Designing a nanobody against lactoylglutathione lyase

A glutamate in a proline-rich loop marks the site that this nanobody faces on lactoylglutathione lyase from Actinomycetes.

The target sequence is: MTALRIAHANIRTRDLKASVAFYRELGLEISGCLRLGEDATLVYLAAPGAPDLTIELAAHHHAPADFDRSPGSGHLALAVGDLDALVARLAKAGVQPESPPYHPGDRPDLRVCFVQDPSGVRVELIEGSFPTPKDELPAGLSGA

The starting nanobody is: EVQLVESGGGLVQAGGSLRLSCVASGITLSGKNLAWYRQPPGNERDWVATIDYFQKIYADSVKGRFTVSRDNAKNTLYLQMNSLEPEDTATYYCWDVSKQIWGQGTLVTVSS

Predicted complex (target, then binder):
């Protein structure tokens, strides 16, 4: 049995600052940040009354010019309790993950696995409750 | 139409090296998580390596011996296999897009 929660929708942004400004106009607030080494910065946005359901804006700092940021290039993330048991159950059902569970950016408290739904939508399975990460925000995003 | 074509397999002595290639058409590999799998004779398909934007991850049995890489200009995924062992004998497949496309794979046989 896993505790299942929708954690975030990931969006590959073309311009992190402009994207944050757009979602702030919609009433969302920055709720966190995750840095994956020097290669990516992930900024989390949530409605004030729903801090655990976020948009994850992903900026990829060294991506090649043809890196896919088109609509639909992101993913949906689910928080799950027992990731190994879920992956084993999916394998028996013929759903092969992109990899076994691993630690993004070598962060020991993050453990994830990606699968695809029947239409090819990428779904991230995140072990545990996944409290919104609180890494230091990029310059220019921390203030009004 | 998406096609993935694996190549570079063959017969090699233990301790030897091979480089496998996977050429994609109908899909752009840049920005995607890409993987190699292998199926030993008479066994289930096993994961070997994944390359994502942030890192390369490997099965414990191949760490330090295998290296995954990509060439976005050629839309090609590579697997460099060094210090090969008889237990590495398998048909190697790139990217498991289940229910979409499997290539025929490329057979690697490691003789003792």
């Amino acid at each position: 049995m896993t505790a299942l929660r929708i954690a975030h929708a990931n969006i590959r942004t073309r311009d992190l600052k402009a994207s944050v400004a757009f979602y702030r106009e919609l009433g969302l607030e920055i709720s966190g940040c995750l840095r994956l080494g020097e290669d990516a910065t992930l900024v989390y946005l949530a409605a004030p009354g729903a801090p655990d359901l976020t948009i994850e804006l992903a900026a990829h700092h060294h991506a090649p010019a043809d890196f896919d940021r088109s609509p639909g290039s992101g993913h949906l993330a689910l928080a799950v309790g027992d990731l190994d048991a879920l992956v084993a159950r999916l394998a028996k059902a013929g759903v092969q993950p992109e990899s076994p569970p691993y630690h993004p950016g070598d962060r020991p408290d993050l453990r994830v696995c990606f699968v695809q739904d029947p239409s090819g939508v990428r779904v991230e399975l995140i072990e545990g409750s996944f409290p919104t990460p609180k890494d230091e925000l990029p310059a220019g995003l921390s203030g009004a | 139409e998406v096609q993935l074509v694996e190549s570079g397999g063959g017969l090699v002595q233990a301790g030897g090296s091979l480089r496998l290639s996977c050429v994609a058409s109908g899909i752009t590999l840049s920005g995607k998580n890409l993987a190699w799998y292998r199926q030993p004779p008479g066994n289930e398909r096993d994961w070997v390596a994944t390359i994502d934007y942030f890192q390369k991850i490997y099965a414990d049995s191949v760490k330090g011996r295998f290296t995954v890489s990509r060439d976005n200009a050629k839309n090609t995924l590579y697997l460099q296999m060094n210090s090969l062992e008889p237990e590495d004998t398998a048909t190697y497949y790139c990217w498991d897009v289940s229910k979409q496309i499997w290539g025929q794979g490329t057979l690697v046989t490691v003789s003792s």

Every structure and outcome here comes from a prediction, and none was measured. Residues are numbered sequentially along each chain, not by an antibody scheme.

At the outset, binder N33 and T50 hydrogen bond to that glutamate, target E98. Binder W47 rests on target S99 and P100, while binder Y53, F54, Q55 and I57 meet target F67, H60 and Y102. Each trial alters the baseline, meaning the best design so far.

Trial 1. What follows from N to S at position 33 in CDR1, F to Y at position 54 in CDR2 and V to S at position 97 in CDR3?

Result. Predicted affinity increases, and all three replacements enter the baseline. Binder S33 keeps the hydrogen bond to target E98, the ring at 54 moves from target H60 to D39, and binder S97 hydrogen bonds to target Q116, where valine had no steady partner. The new polar contact may help, but no replacement can be credited alone.

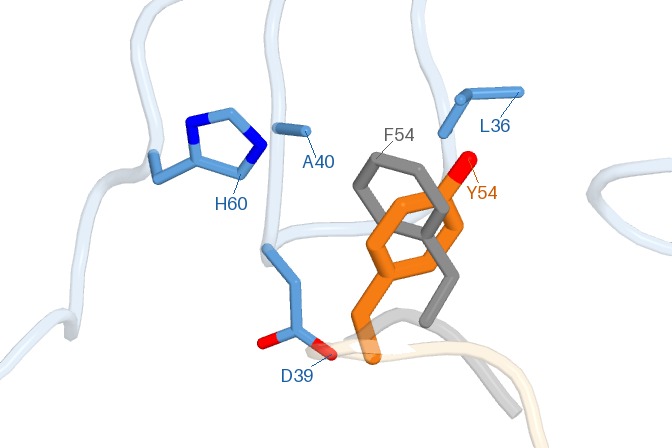
F to Y at position 54, with the old side chain gray, the new one orange, and target L36, D39, A40 and H60 blue. Dashes in these pictures mark polar contacts in a single prediction; some don't hold up in repeat predictions, and the text doesn't count them.

Trial 2. What does I to S at position 57 in CDR2 do?

Result. Computed binding goes down sharply, so isoleucine stays. It lies against target Y102, whereas the serine variant cannot be placed with confidence. A small polar side chain probably fails to give that ring a hydrophobic partner.

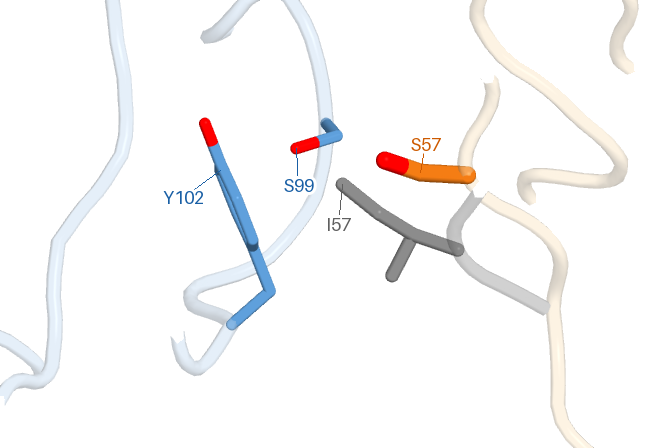
I to S at position 57, with target S99 and Y102.

Trial 3. How does the design respond to Y to D at position 53 in CDR2?

Result. The modelled interface improves, and D53 is carried forward. Tyrosine leans on target H60 and F67; aspartate still touches F67 and forms a salt bridge with target R12. Complementary charge appears more useful here than aromatic surface.

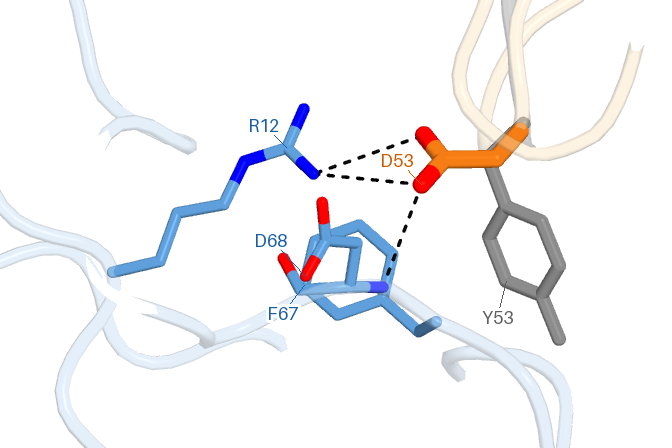
Y to D at position 53, the old binder overlaid on the new pose, with target R12, F67 and D68.

Trial 4. What is the effect of S to R at position 98 in CDR3?

Result. Predicted affinity is about the same, and the baseline keeps serine. Arginine lies along target Q116, which serine only grazes, but the extra contact brings no evident benefit.

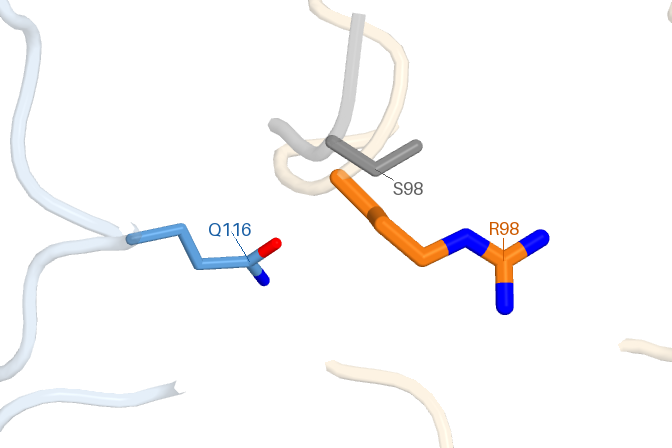
S to R at position 98, beside target Q116.

Trial 5. What happens with T to S at position 50 in CDR2?

Result. Computed binding holds level, so threonine remains. Serine preserves the hydrogen bond to the backbone of target E98. It gives up contact with target S99, which binder I57 picks up, so the threonine methyl group seems dispensable.

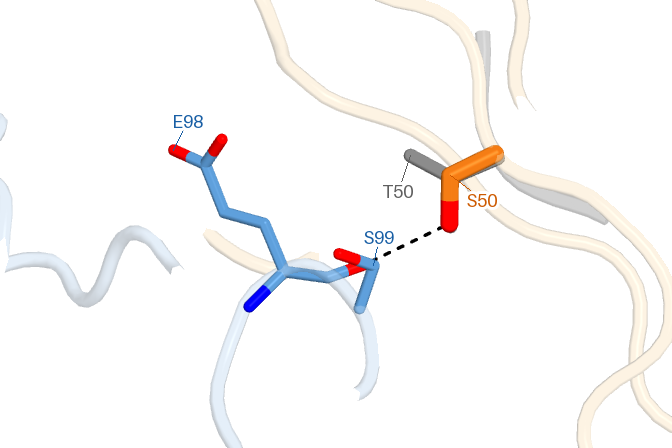
T to S at position 50, with target E98 and S99.

Trial 6. How does D to M at position 53 in CDR2 fare?

Result. This replacement is expected to reduce affinity and is set aside. Methionine touches target R12, F67 and D68 but cannot form the salt bridge to R12. Broader contact apparently does not repay the lost charge pairing.

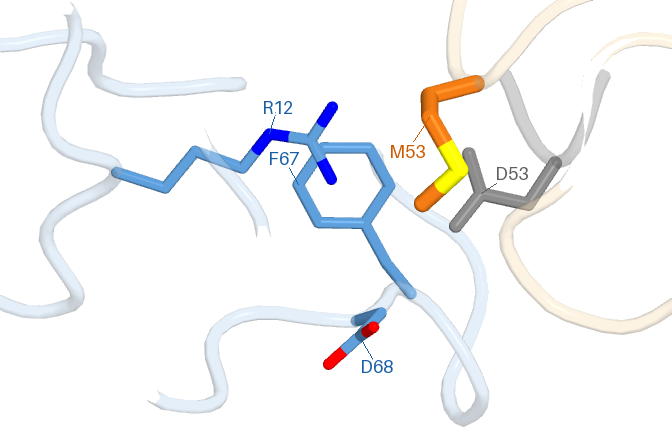
D to M at position 53, among target R12, F67 and D68.

Trial 7. And what of D to S at position 53?

Result. Predicted affinity decreases, and the baseline retains aspartate. Serine meets target F67 but loses the bridge to R12. With tyrosine, methionine and serine all behind aspartate, negative charge is a likelier explanation than size.

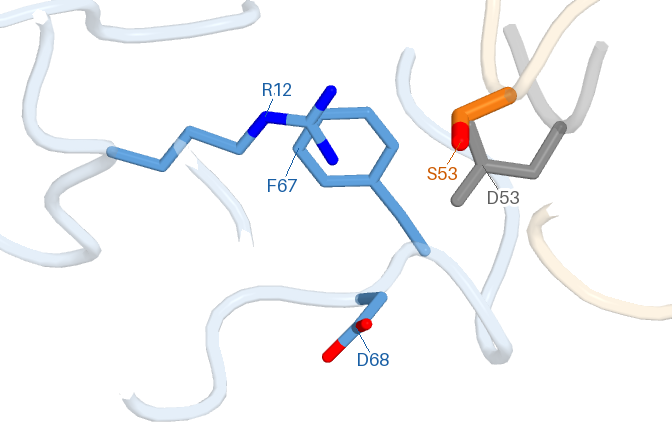
D to S at position 53, with target R12, F67 and D68.

Trial 8. What comes of T to H at position 50 in CDR2?

Result. The modelled interface is about as good as before, and threonine stays. Histidine keeps the bond to the backbone of target E98 and the contact with S99, while also resting against E98. The position seems to accept different sizes as long as that bond survives.

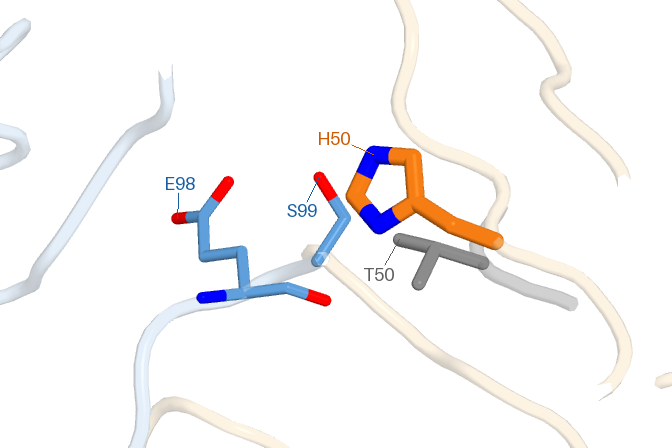
T to H at position 50, near target E98 and S99.

Trial 9. What does S to I at position 97 in CDR3 bring?

Result. Predicted affinity decreases steeply, and the baseline stands. Isoleucine touches target Q96 and E98 but lacks serine's hydrogen bond to target Q116. Binder W95 also leaves target P97, although binder S30 gains a bond to the backbone of target D66. The branched side chain may crowd this polar patch.

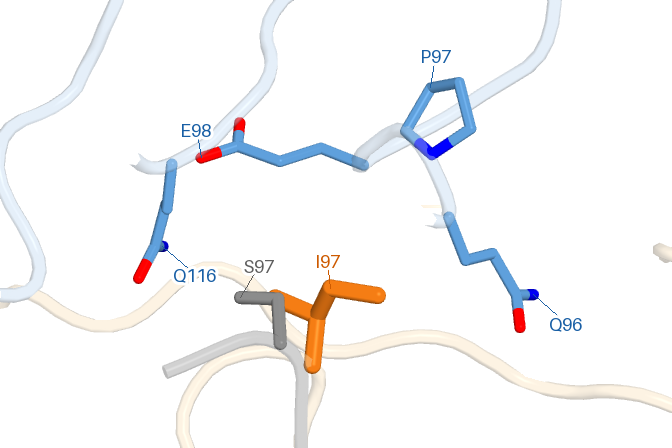
S to I at position 97, with target Q96, P97, E98 and Q116.

Trial 10. How does S to A at position 97 compare with the baseline?

Result. Computed binding is essentially unchanged, and serine is kept. Alanine only brushes target E98 and Q116, without the hydrogen bond. Since that loss is tolerated, bulk is the more plausible cause of isoleucine's penalty.

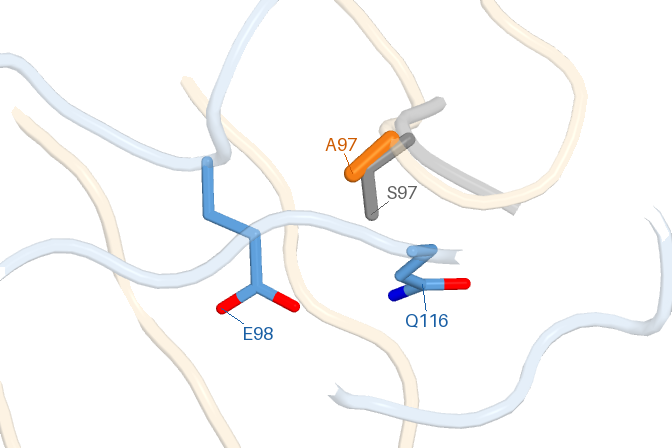
S to A at position 97, with target E98 and Q116.

Trial 11. What results from S to F at position 30 in CDR1 together with D to N at position 52 in CDR2?

Result. The pair is expected to enhance affinity and joins the baseline. Where serine had no steady contact, binder F30 settles against target A63, P64 and F67, a suitable surface for a nonpolar ring. Position 52 trades a salt bridge with target R122 for a hydrogen bond to target Y102.

Nearby, binder D53 takes over target R122 and bonds to H60, and the backbone of binder G31 bonds to target R12. Binder Y54, Q55 and N72 lose, respectively, a contact with target F67 and hydrogen bonds to Y102 and D66. The share due to each replacement is unknown.

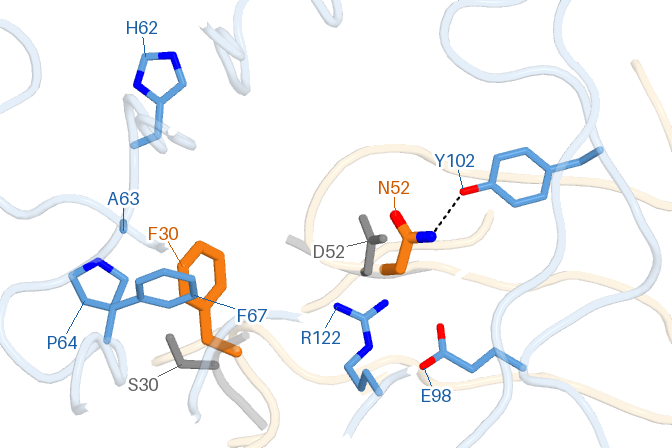
S to F at position 30 and D to N at position 52, the old binder overlaid on the new pose, with target A63, P64, F67, Y102 and R122.

Trial 12. What follows from Y to S at position 54 and Q to V at position 55, both in CDR2?

Result. The modelled interface deteriorates, and neither is kept. In the current baseline, binder Y54 hydrogen bonds to target N10 and nestles among L36, A40, L42, H60 and H75. Binder Q55 lies on target Y102 and P104 and bonds to the backbone of H103 and G105. Serine instead bonds to target R12, and valine scarcely reaches Y102.

The pose shifts: binder F30 leaves target A63 and P64, and binder G31 loses its bond to target R12. New bonds from binder S97 and Q100 to target Q116 and Q96, respectively, seem not to compensate.

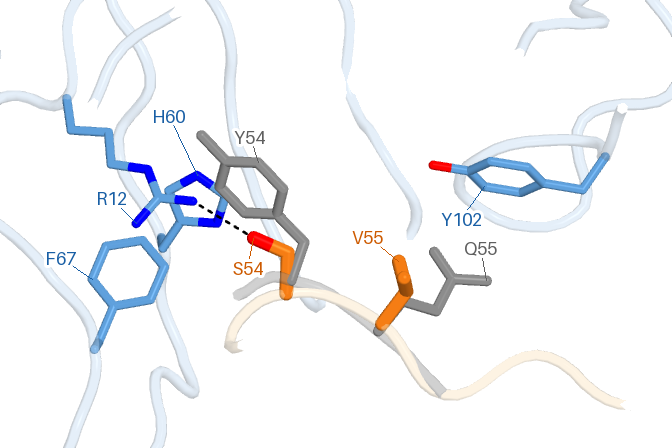
Y to S at position 54 and Q to V at position 55, the old binder overlaid on the new pose, with target R12, H60, F67 and Y102.

Trial 13. How do S to K at position 97 and S to G at position 98 in CDR3 fare?

Result. Computed binding goes down by a wide margin, so both serines stay. The backbone bond from binder position 97 to target Q116 disappears, and lysine merely skims target E98 and Q116. Position 98 remains marginal. Lysine's bulk or glycine's flexibility could be responsible.

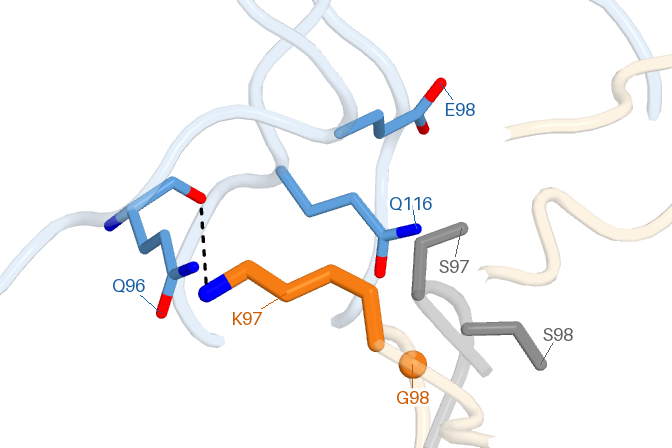
S to K at position 97 and S to G at position 98, with target Q96, E98 and Q116.

Trial 14. What is the effect of I to R at position 51 in CDR2?

Result. Computed binding goes up, and R51 enters the baseline. Isoleucine has no lasting contact with the target, whereas the long, positive arginine reaches target D39. Their salt bridge probably explains the gain.

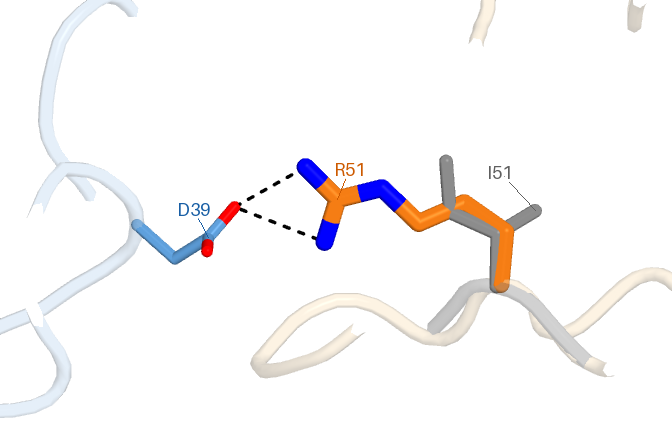
I to R at position 51, with target D39.

Trial 15. What happens with A to V at position 35 in CDR1, plus T to D at position 50 and D to E at position 53 in CDR2?

Result. Predicted affinity decreases, leaving the baseline as it is. Valine, like alanine, hardly meets target E98, and binder E53 preserves the links to target R12, R122 and H60. Binder D50, however, loses threonine's hydrogen bond and puts a negative charge beside target E98. Repulsion is the likeliest cause, though it is not isolated. Elsewhere, binder F30 gains contact with target H60, and binder Y54 loses target A58.

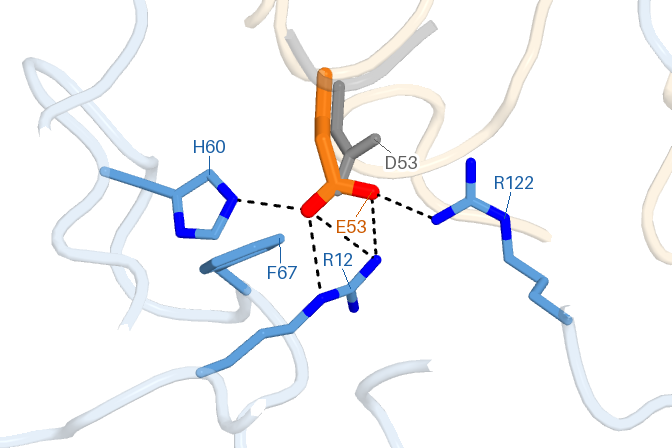
D to E at position 53, with target R12, H60, F67 and R122.

Trial 16. What comes of G to D at position 31 in CDR1 and S to R at position 97 in CDR3?

Result. Together they are expected to reduce affinity, and both are dropped. Binder D31 exchanges a backbone bond to target R12 for a salt bridge and also engages target F67 and D68. Binder R97 pairs with target E98 and bonds to Q116, but approaches the positive target R122. Binder T50, Y54 and S98 gain contacts too, so lost contact does not explain the outcome. Repulsion, crowding at 97 or the loss of glycine's backbone freedom might.

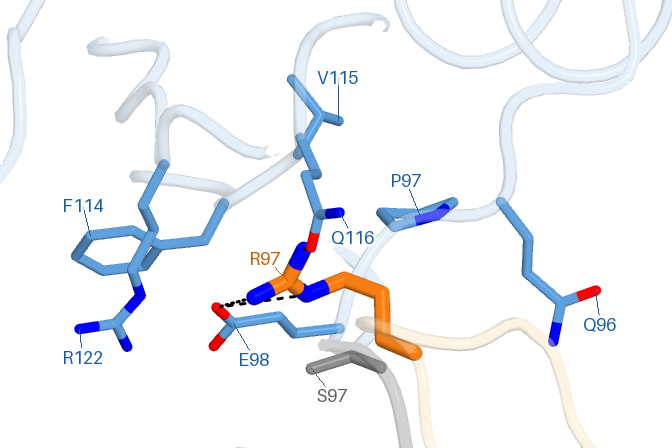
S to R at position 97, with target E98, F114, Q116 and R122.

The best design is the one from trial 14, which combines the replacements of trials 1, 3, 11 and 14. Its predicted affinity is far above that of the start, and its interface is modelled with confidence.

Its sequence is: EVQLVESGGGLVQAGGSLRLSCVASGITLFGKSLAWYRQPPGNERDWVATRNDYQKIYADSVKGRFTVSRDNAKNTLYLQMNSLEPEDTATYYCWDSSKQIWGQGTLVTVSS

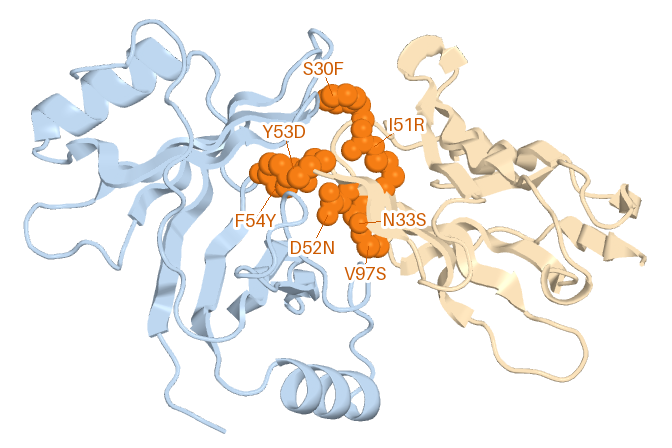
The whole final complex, with the target pale blue, the binder pale orange and side chains that differ from the start as orange spheres.

The predictions favor a binder whose CDR2 carries much of the interface and matches the target's charges: arginine at 51 for target D39, and aspartate at 53 for target R12 and R122. Tyrosine at 54 fills a partly hydrophobic pocket and bonds to target N10, while glutamine at 55 bonds to a target loop, though these two are removed only together. Position 57 appears to need a hydrophobic side chain against target Y102. Phenylalanine at 30, against target P64 and F67, is favored in combination with asparagine at 52.

Around target E98 and Q116, the predictions favor neutral hydrogen bonding side chains at binder positions 33 and 50, and a small one, serine or alanine, at 97. They argue against removing the charge at 53, shrinking 57 to serine, trimming 54 and 55 together, placing a bulky residue at 97 and, less certainly, putting an acid at 50.